# Varying an antibody Fv against a BrnT family toxin

The starting design is an antibody Fv that sits across helices and loops of its target, a BrnT family toxin from Pseudomonadota.

Target: MKAAFDLILDDGSGVLPFEWDTNKDLENQKKHGISFEDAAEIFQNETLTAEDESSVGELREVSIGRLGPDGNAPLILCVVHTDRGGAYRLISARKATSHERSNFDVYFKKTYH

Starting design: VH: QVQLQESGPGLVKPSETLSLTCTVSGFSVNSVSWHWVRQAPGKGLEWLGVIWRDRTTSYNTPFTSRLTISVDTSKNQFSLKLSSVTAADTAVYYCARLEFSYKAHWGQGTLVTVSS VL: EIVLTQSPDFQSVTPKEKVTITCRASQSDDITVHWYQQKPDQSPKLLIKHDSILESGIPSRFSGSGSGTDFTLTINSLEAEDAATYYCQQYYDWLFTFGQGTKLEIK

This is the structural model for those sequences.
Amino acid sequence: MKAAFDLILDDGSGVLPFEWDTNKDLENQKKHGISFEDAAEIFQNETLTAEDESSVGELREVSIGRLGPDGNAPLILCVVHTDRGGAYRLISARKATSHERSNFDVYFKKTYH
Amino acid sequence: QVQLQESGPGLVKPSETLSLTCTVSGFSVNSVSWHWVRQAPGKGLEWLGVIWRDRTTSYNTPFTSRLTISVDTSKNQFSLKLSSVTAADTAVYYCARLEFSYKAHWGQGTLVTVSS
Amino acid sequence: EIVLTQSPDFQSVTPKEKVTITCRASQSDDITVHWYQQKPDQSPKLLIKHDSILESGIPSRFSGSGSGTDFTLTINSLEAEDAATYYCQQYYDWLFTFGQGTKLEIK
């Protein structure tokens, strides 16, 4: 079954449409303790996004981003998604690994603007 | 407004089955996963188990042989059964919604005493 | 199974002080921690989810952070109403666990 979710951006710049399979969302909660609705919130903030070359058939992207307020040791998630008619279709979400967090920190803490 | 209310006997004899019901109002019992948590007098919180939205269950390891959690959709309720109780099962029992996409919500708690 | 160990077990504190409570996970980088407040004879109340996200209606003096297996709840300027027991909680591999609790009292 498909869920639809619109993320209203806090900065007033617009709305990001999301969707997901509700069984995948439940599986993700059981596996990682993270709902897709919470995972969508990383897109309030800057993300580091790359193509997922391990995907088969459908182009997938991996976005790494902060969940919650900026500060000491913010939570960084790794979210796998694909495009469905201009919406983010969420496939999986988990806490970033130490390596992924390090790459995220280097990119954003050392990138001007 | 979502409300959770525990109900059931406050006194249970040793070796019998503790049975509690959580009545959900303001929200469908089918939409999310539901938890039971207990707290022995003067002690910390102890998670007992969850019934997931797909009605599969996960139980804390010490309780896997004694615990059953179920849902009654027609009454908008979910339930706890804990078999073969002893005095160590004396506690305040809470039903809870711990879904992070929704505001966390706890029942008021109900004391169950296991005594002859 | 992940064990959450809180520190301290008990702390007597003065109003307006900064208070820090820690929660240490026995293993795993793949967890997030949630924080609950429980006052005597009351149900637990969620303060913070996913390490640092403040629940709606919770005062901004509460904050949280996580690093590796160490997680922290901070009360920036303690108020008398903050006297309570605080629990961390996590989910991993189908199991939910609570820390043993930290009791804060007012001097």
């Amino acid at each position: 079954m498909k869920a639809a979710f619109d993320l209203i951006l806090d900065d007033g710049s617009g709305v990001l449409p999301f969707e997901w399979d509700t069984n995948k969302d439940l599986e993700n909660q059981k596996k990682h303790g993270i709902s897709f609705e919470d995972a969508a919130e990383i897109f309030q903030n800057e993300t580091l996004t790359a193509e997922d070359e391990s995907s088969v058939g459908e182009l997938r992207e991996v976005s790494i981003g902060r969940l919650g307020p900026d500060g000491n040791a913010p939570l960084i998630l790794c979210v796998v998604h694909t495009d469905r008619g201009g919406a983010y279709r969420l496939i999986s979400a988990r806490k970033a690994t130490s390596h992924e967090r390090s790459n995220f920190d280097v990119y954003f803490k050392k990138t001007y603007h | 407004q979502v409300q959770l209310q525990e109900s059931g006997p406050g006194l249970v004899k040793p070796s019998e089955t503790l049975s509690l019901t959580c009545t959900v109002s303001g929200f469908s019992v089918n939409s999310v996963s539901w938890h039971w948590v207990r707290q022995a007098p003067g002690k910390g919180l102890e998670w007992l188990g969850v019934i997931w939205r797909d009605r599969t269950t996960s139980y804390n390891t010490p309780f896997t042989s004694r615990l059953t959690i179920s849902v009654d959709t027609s009454k908008n309720q979910f339930s706890l059964k804990l078999s073969s109780v002893t005095a160590a099962d004396t506690a305040v029992y809470y039903c809870a919604r711990l879904e992070f996409s929704y505001k966390a919500h706890w029942g008021q708690g109900t004391l169950v005493t296991v005594s002859s | 199974e992940i064990v959450l160990t809180q520190s301290p077990d008990f702390q007597s504190v003065t109003p307006k002080e900064k208070v820090t409570i820690t929660c240490r996970a026995s293993q795993s980088d793949d967890i997030t921690v949630h924080w609950y407040q429980q006052k005597p004879d009351q149900s637990p109340k969620l303060l913070i989810k996913h390490d640092s996200i403040l629940e709606s209606g919770i005062p901004s003096r509460f904050s949280g952070s996580g690093s590796g297996t160490d997680f922290t709840l901070t009360i920036n300027s303690l108020e008398a109403e903050d006297a309570a027991t605080y629990y961390c909680q996590q989910y991993y591999d189908w199991l939910f666990t609570f820390g043993q609790g930290t009791k804060l009292e007012i001097k």

Numbering is sequential along each chain, with no antibody scheme applied. Binder residues carry VH or VL; all others belong to the target. Every structure and outcome here is computed, and none has been checked by experiment.

In CDR-H2, VH W52, VH D54 and VH T56 gather around target K30, while VH R53 lies against L26. VL Y91 and VL W94 also reach K30. CDR-L1 meets target H32, L75 and K95, and CDR-L2 covers I34, D38 and the loop from L67 to P69.

## 1. VL position 51

What follows from D to W at position 51 of VL, where the aspartate only grazes L75 and K95?

Predicted binding stays about the same, so the start remains the working design. The tryptophan lies against P74, L75 and K95 and hydrogen-bonds to the A73 backbone. These gains may be offset by losing a negative charge near K95.

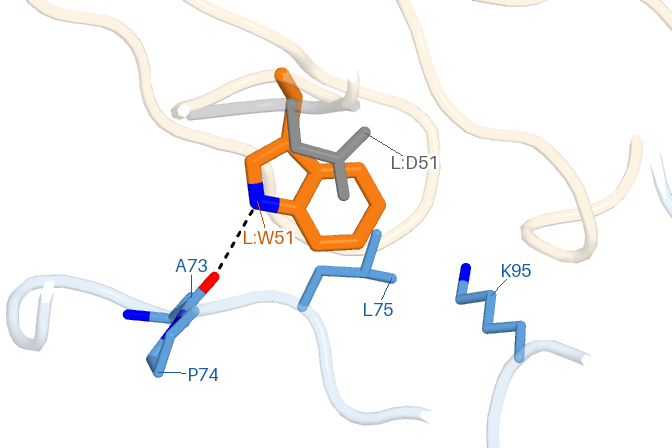
D to W at VL position 51, with the old side chain gray, the new one orange, and target A73, P74, L75 and K95 blue. Each close-up shows one of several predicted models, with close polar atoms joined by dashes; the discussion ignores those that don't recur across predictions.

## 2. VH position 54

VH D54 rests on L26 and forms a salt bridge with K30. What does D to S at position 54 do?

The variant is predicted to bind far more weakly and is set aside. No reliable pose emerges. Serine is shorter and uncharged, so the missing salt bridge is the likely cause.

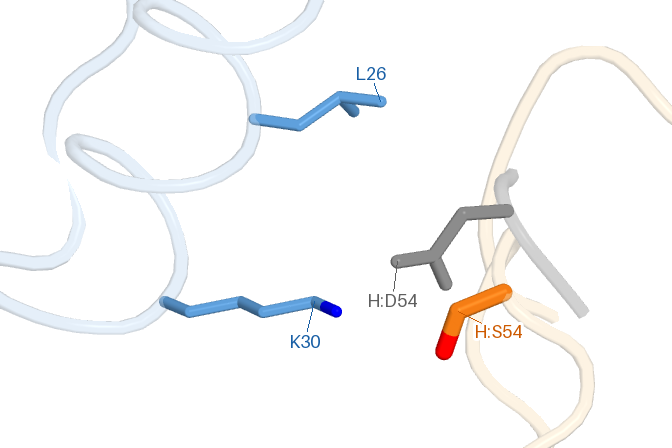
D to S at VH position 54, with target L26 and K30.

## 3. VL position 32

In CDR-L1, VL T32 touches L75. How does T to F at position 32 fare?

This substitution is predicted to stabilize the complex greatly and enters the working design. The ring reaches G33, I34, L75, L77 and K95, probably covering a largely nonpolar patch that threonine cannot span. Elsewhere, VH R53 gains a salt bridge with D25, while VL K49 loses one with D38.

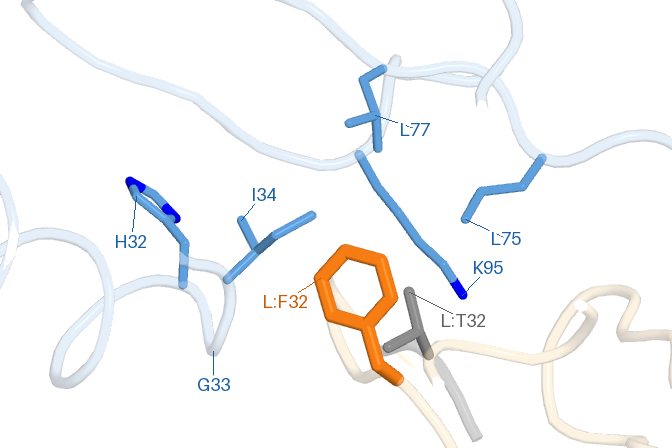
T to F at VL position 32, with target G33, I34, L75, L77 and K95.

## 4. VL position 94

What comes of W to Q at position 94 of VL, where the CDR-L3 tryptophan leans on K30?

The variant is predicted to bind more tightly and is carried forward. Glutamine still touches K30, and their backbones now share a hydrogen bond. VL Y91 adds one to the Q29 backbone. The slimmer side chain may let the loop settle closer.

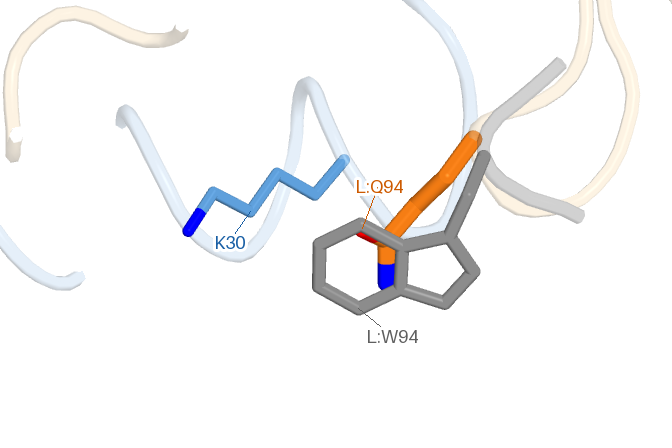
W to Q at VL position 94, with target K30.

## 5. VH position 53

VH R53 touches L26 and hydrogen-bonds to the T22 backbone. What is the effect of R to P at position 53?

Little changes in predicted binding, and arginine stays. Proline keeps the L26 contact without the hydrogen bond, suggesting that this bond contributes little.

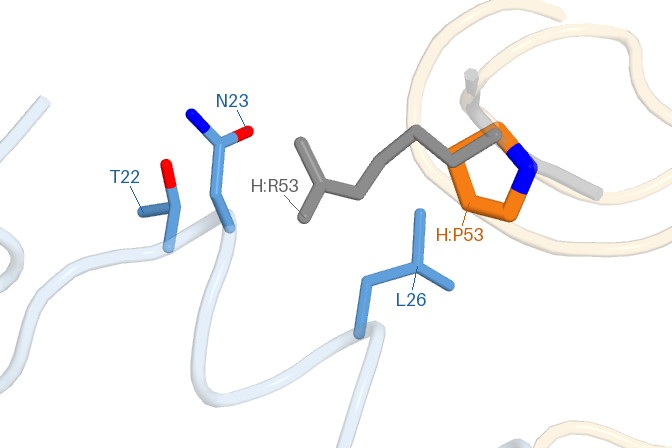
R to P at VH position 53, with target T22, N23 and L26.

## 6. VH positions 52 and 100, VL position 51

What if W to R at position 52 and F to W at position 100 of VH accompany D to K at position 51 of VL? The tryptophan lies against L26 and K30, the phenylalanine brushes D38, and the aspartate now forms a salt bridge with K95.

Together they are predicted to destabilize the complex severely, and none is kept. The variant cannot be placed with confidence. New positive charges near K30 and K95 may be repelled, though no single substitution can be blamed.

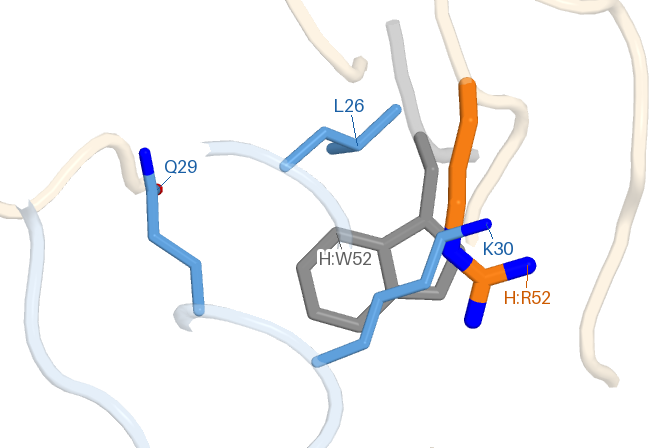
W to R at VH position 52, with target L26, Q29 and K30.

## 7. VL position 50

In CDR-L2, VL H50 contacts I34 and D38 and hydrogen-bonds to the G33 backbone. What does H to S at position 50 bring?

The serine variant is predicted to bind more weakly, so histidine remains. Serine only skims L75 and seems too short to bridge to the target. A restored salt bridge between VL K49 and D38 apparently does not compensate.

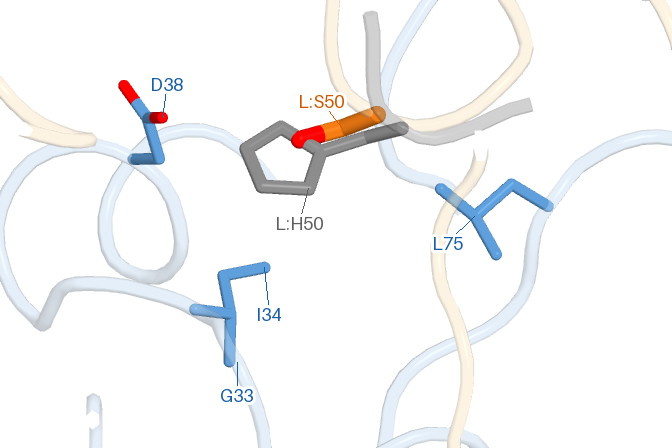
H to S at VL position 50, with target G33, I34, D38 and L75.

## 8. VH position 53, VL positions 32 and 51

How does R to L at position 53 of VH combine with F to S at position 32 and D to W at position 51 of VL? The arginine meets T22 and L26, the phenylalanine covers the patch around I34 and L75, and the aspartate pairs with K95.

This variant is predicted to bind much more weakly and is dropped. The pose shifts: leucine touches N23 and L26, tryptophan touches L75, and serine hardly reaches target H32 and G33. Losing the phenylalanine ring is a plausible cause, given variant 3, but is not tested alone here.

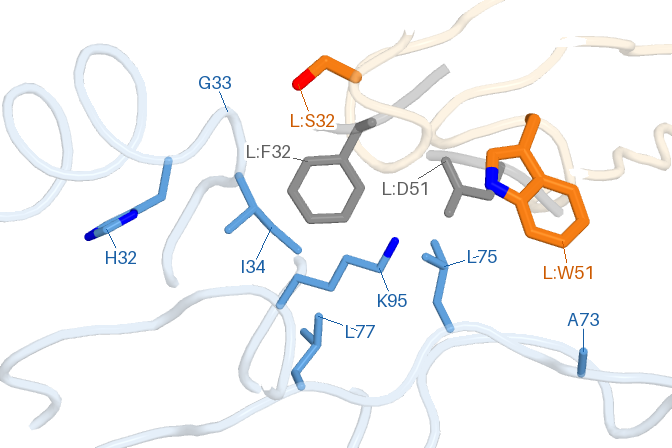
F to S at VL position 32 and D to W at VL position 51, with target G33, I34, L75 and K95.

## 9. VH position 52

VH W52 presses against L26 and K30. What happens with W to S at position 52?

The substitution is predicted to destabilize the complex sharply, and tryptophan is retained. Serine makes only glancing contact with K30. The broad ring probably supplies a surface for the leucine and the lysine's hydrocarbon stem that serine cannot match.

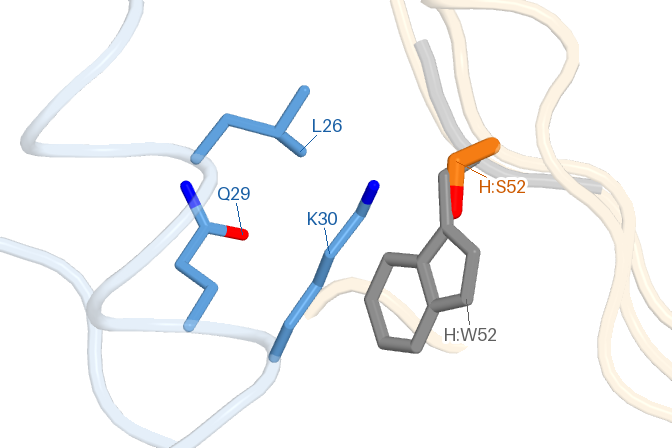
W to S at VH position 52, with target L26, Q29 and K30.

## 10. VH position 100, VL positions 32 and 91

What results from F to K at position 100 of VH, with F to H at position 32 and Y to N at position 91 of VL? VH F100 brushes D38, and VL F32 covers the patch around I34 and L75. VL Y91 touches target Q29, K30, H32 and G33, hydrogen-bonding to the Q29 and K30 backbones.

The combination is predicted to bind more tightly and becomes the working design. Histidine keeps I34 and L75, lysine barely reaches D38, and asparagine only grazes target H32 and G33. VL H50 trades its hydrogen bond to G33 for one to D38. Lysine may suit the acidic surroundings, but the thinner contacts do not explain the gain, and no substitution can take sole credit.

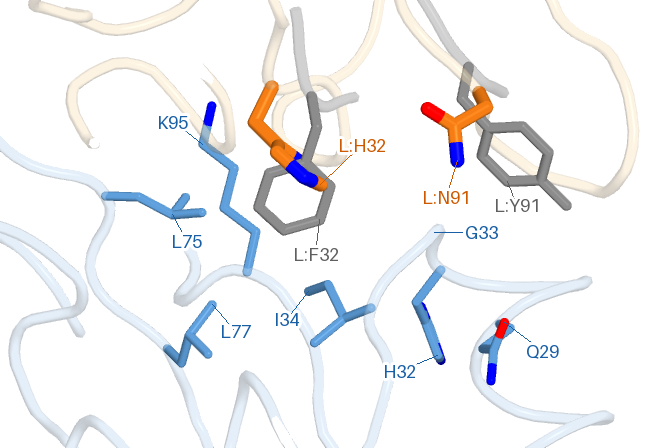
F to H at VL position 32 and Y to N at VL position 91, with target Q29, H32, G33, I34 and L75.

## 11. VH position 56

VH T56 hydrogen-bonds to K30. Where does T to E at position 56 lead?

The variant is predicted to bind far more weakly, so threonine stays. Glutamate forms a salt bridge with K30, but VH R53 loses its contacts with D25 and L26. A longer acid beside VH D54 may disturb the loop, although the contacts do not fully explain so large a loss.

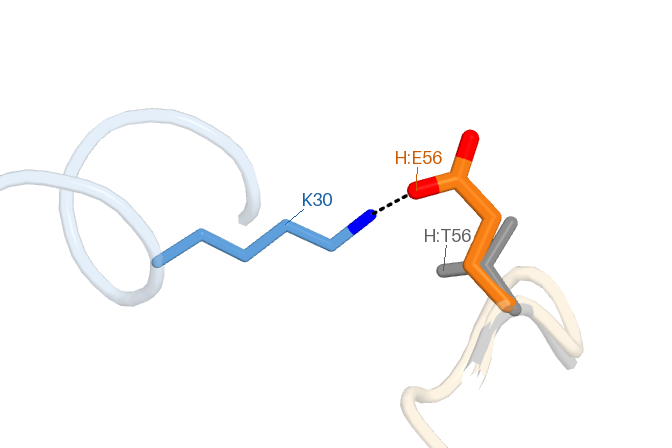
T to E at VH position 56, with target K30.

## 12. VL position 31

What about I to Y at position 31 of VL, whose backbone hydrogen-bonds to K95?

Predicted binding is essentially unchanged, and isoleucine is kept. Tyrosine makes the same bond, presumably because a backbone contact depends little on this side chain.

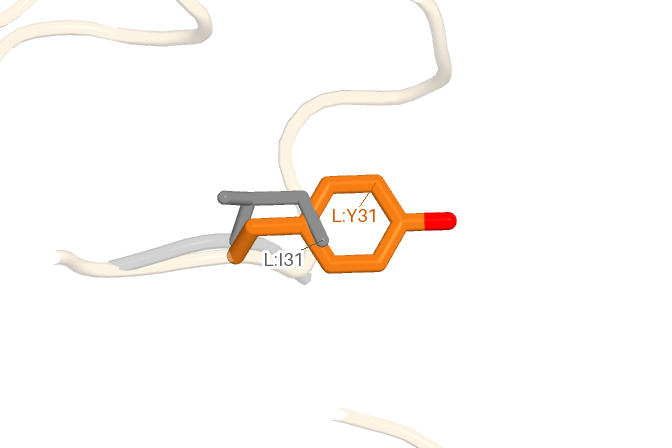
I to Y at VL position 31, with no target residue near enough to draw.

## 13. VL position 32

VL H32 sits against I34 and L75. How does H to R at position 32 compare?

Arginine is predicted to destabilize the complex and is not adopted. It keeps both contacts and adds a hydrogen bond to the backbone of target H32, but VL S65 and VL G66 in the framework lose hold of A73. A long, charged side chain may fit this patch less comfortably than a compact ring.

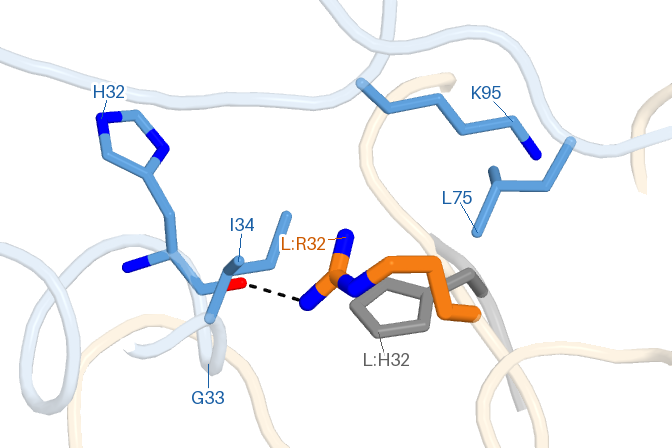
H to R at VL position 32, with target H32, G33, I34, L75 and K95.

## 14. VL position 30

VL D30 now makes only faint contact with K95. What does D to K at position 30 change?

With lysine, the Fv is predicted to bind much more weakly, so aspartate remains. No dependable pose is found. Reversing the charge near K95 probably creates repulsion, which needs no close contact.

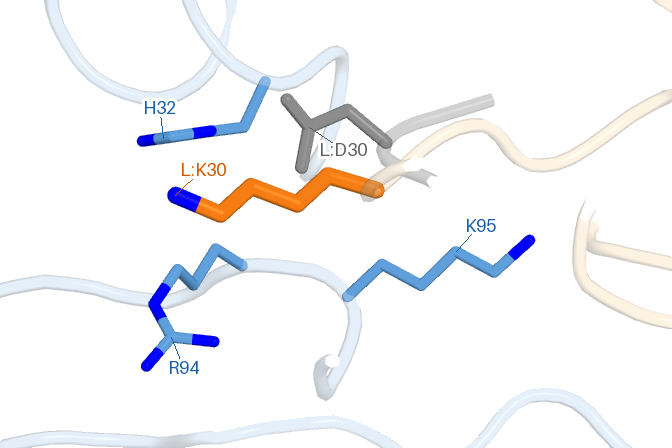
D to K at VL position 30, with the variant laid onto the earlier design's pose beside target H32, R94 and K95.

## 15. VH position 53

VH R53 meets T22 and L26 and forms a salt bridge with D25. What follows from R to S at position 53?

The complex is predicted to be about as stable as before, and the working design stands. Serine barely reaches L26. As with proline, the arginine's contacts appear dispensable, perhaps because water readily replaces its polar bonds.

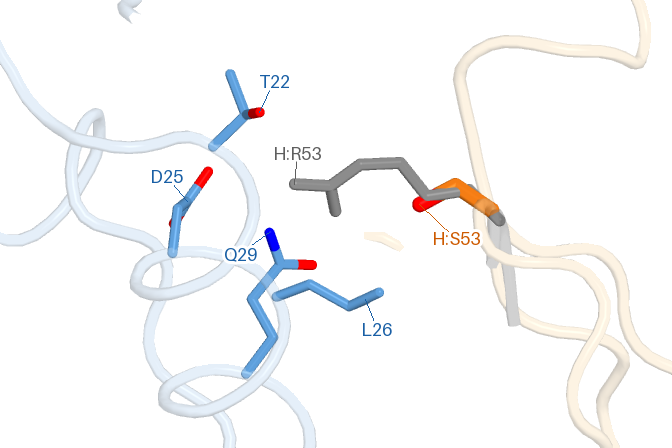
R to S at VH position 53, with target T22, D25, L26 and Q29.

## 16. VL position 91

How does N to S at position 91 of VL fare, where asparagine lightly touches target H32 and G33?

Predicted binding holds roughly level, and asparagine stays. Serine makes the same faint contacts, suggesting that either small polar residue serves.

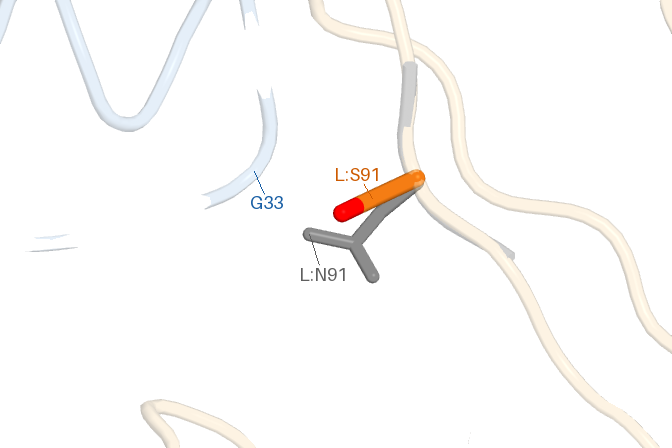
N to S at VL position 91, with target G33.

## 17. VL positions 29, 50 and 52

What happens when VL takes D to Y at position 29, H to Y at position 50 and S to F at position 52? The aspartate hydrogen-bonds to S98, the histidine bonds to D38 and touches L67, and the serine skims L67, G68, P69 and P74.

The set is predicted to destabilize the complex greatly and is discarded. VL Y29 has no steady contact, VL Y50 keeps D38 and L67 and adds L75, and VL F52 rests on P69 and P74. Meanwhile, VL H32 and VL D51 lose L75. Crowding or the lost S98 bond may be responsible, but the effects cannot be separated.

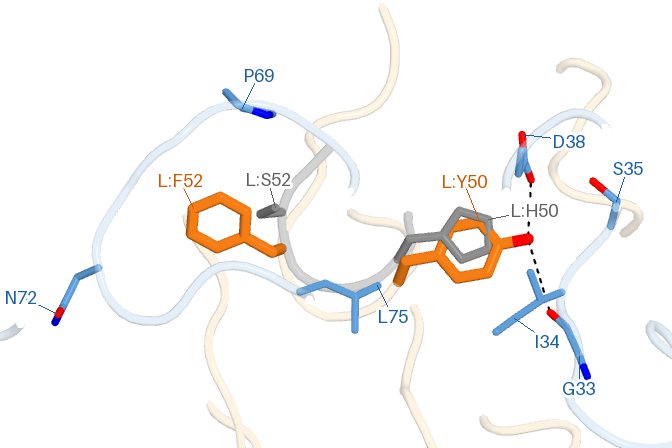
H to Y at VL position 50 and S to F at VL position 52, with target I34, D38, P69 and L75.

## What the predictions favor

Variant 10 is the best overall and is predicted to bind far more tightly than the start. It differs by VH K100, VL H32, VL N91 and VL Q94, and its interface is modelled with confidence.

Best design: VH: QVQLQESGPGLVKPSETLSLTCTVSGFSVNSVSWHWVRQAPGKGLEWLGVIWRDRTTSYNTPFTSRLTISVDTSKNQFSLKLSSVTAADTAVYYCARLEKSYKAHWGQGTLVTVSS VL: EIVLTQSPDFQSVTPKEKVTITCRASQSDDIHVHWYQQKPDQSPKLLIKHDSILESGIPSRFSGSGSGTDFTLTINSLEAEDAATYYCQQNYDQLFTFGQGTKLEIK

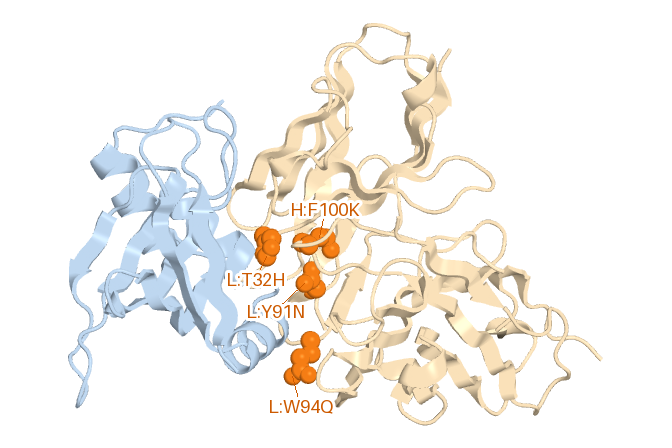
The whole final complex, with the target pale blue, the binder pale orange, and side chains that differ from the start as orange spheres.

Around target L26 and K30, the predictions favor a broad aromatic ring at VH 52, aspartate at VH 54 and the small, neutral threonine at VH 56. Glutamine is preferred to tryptophan at VL 94, where the backbone bonds to K30.

Against I34 and L75, they favor a phenylalanine or histidine ring at VL 32, with histidine at VL 50 reaching D38. Histidine at VL 32 is supported only together with VH K100 and VL N91. VH 53, VL 31, VL 51 and VL 91 tolerate the single substitutions tried.

The predictions argue against shrinking VH 52, VH 54 or VL 50 to serine, placing positive charge at VL 30 or VL 32 near K95, and adding several bulky rings to CDR-L1 and CDR-L2 at once. They also disfavor glutamate at VH 56, despite its salt bridge with K30.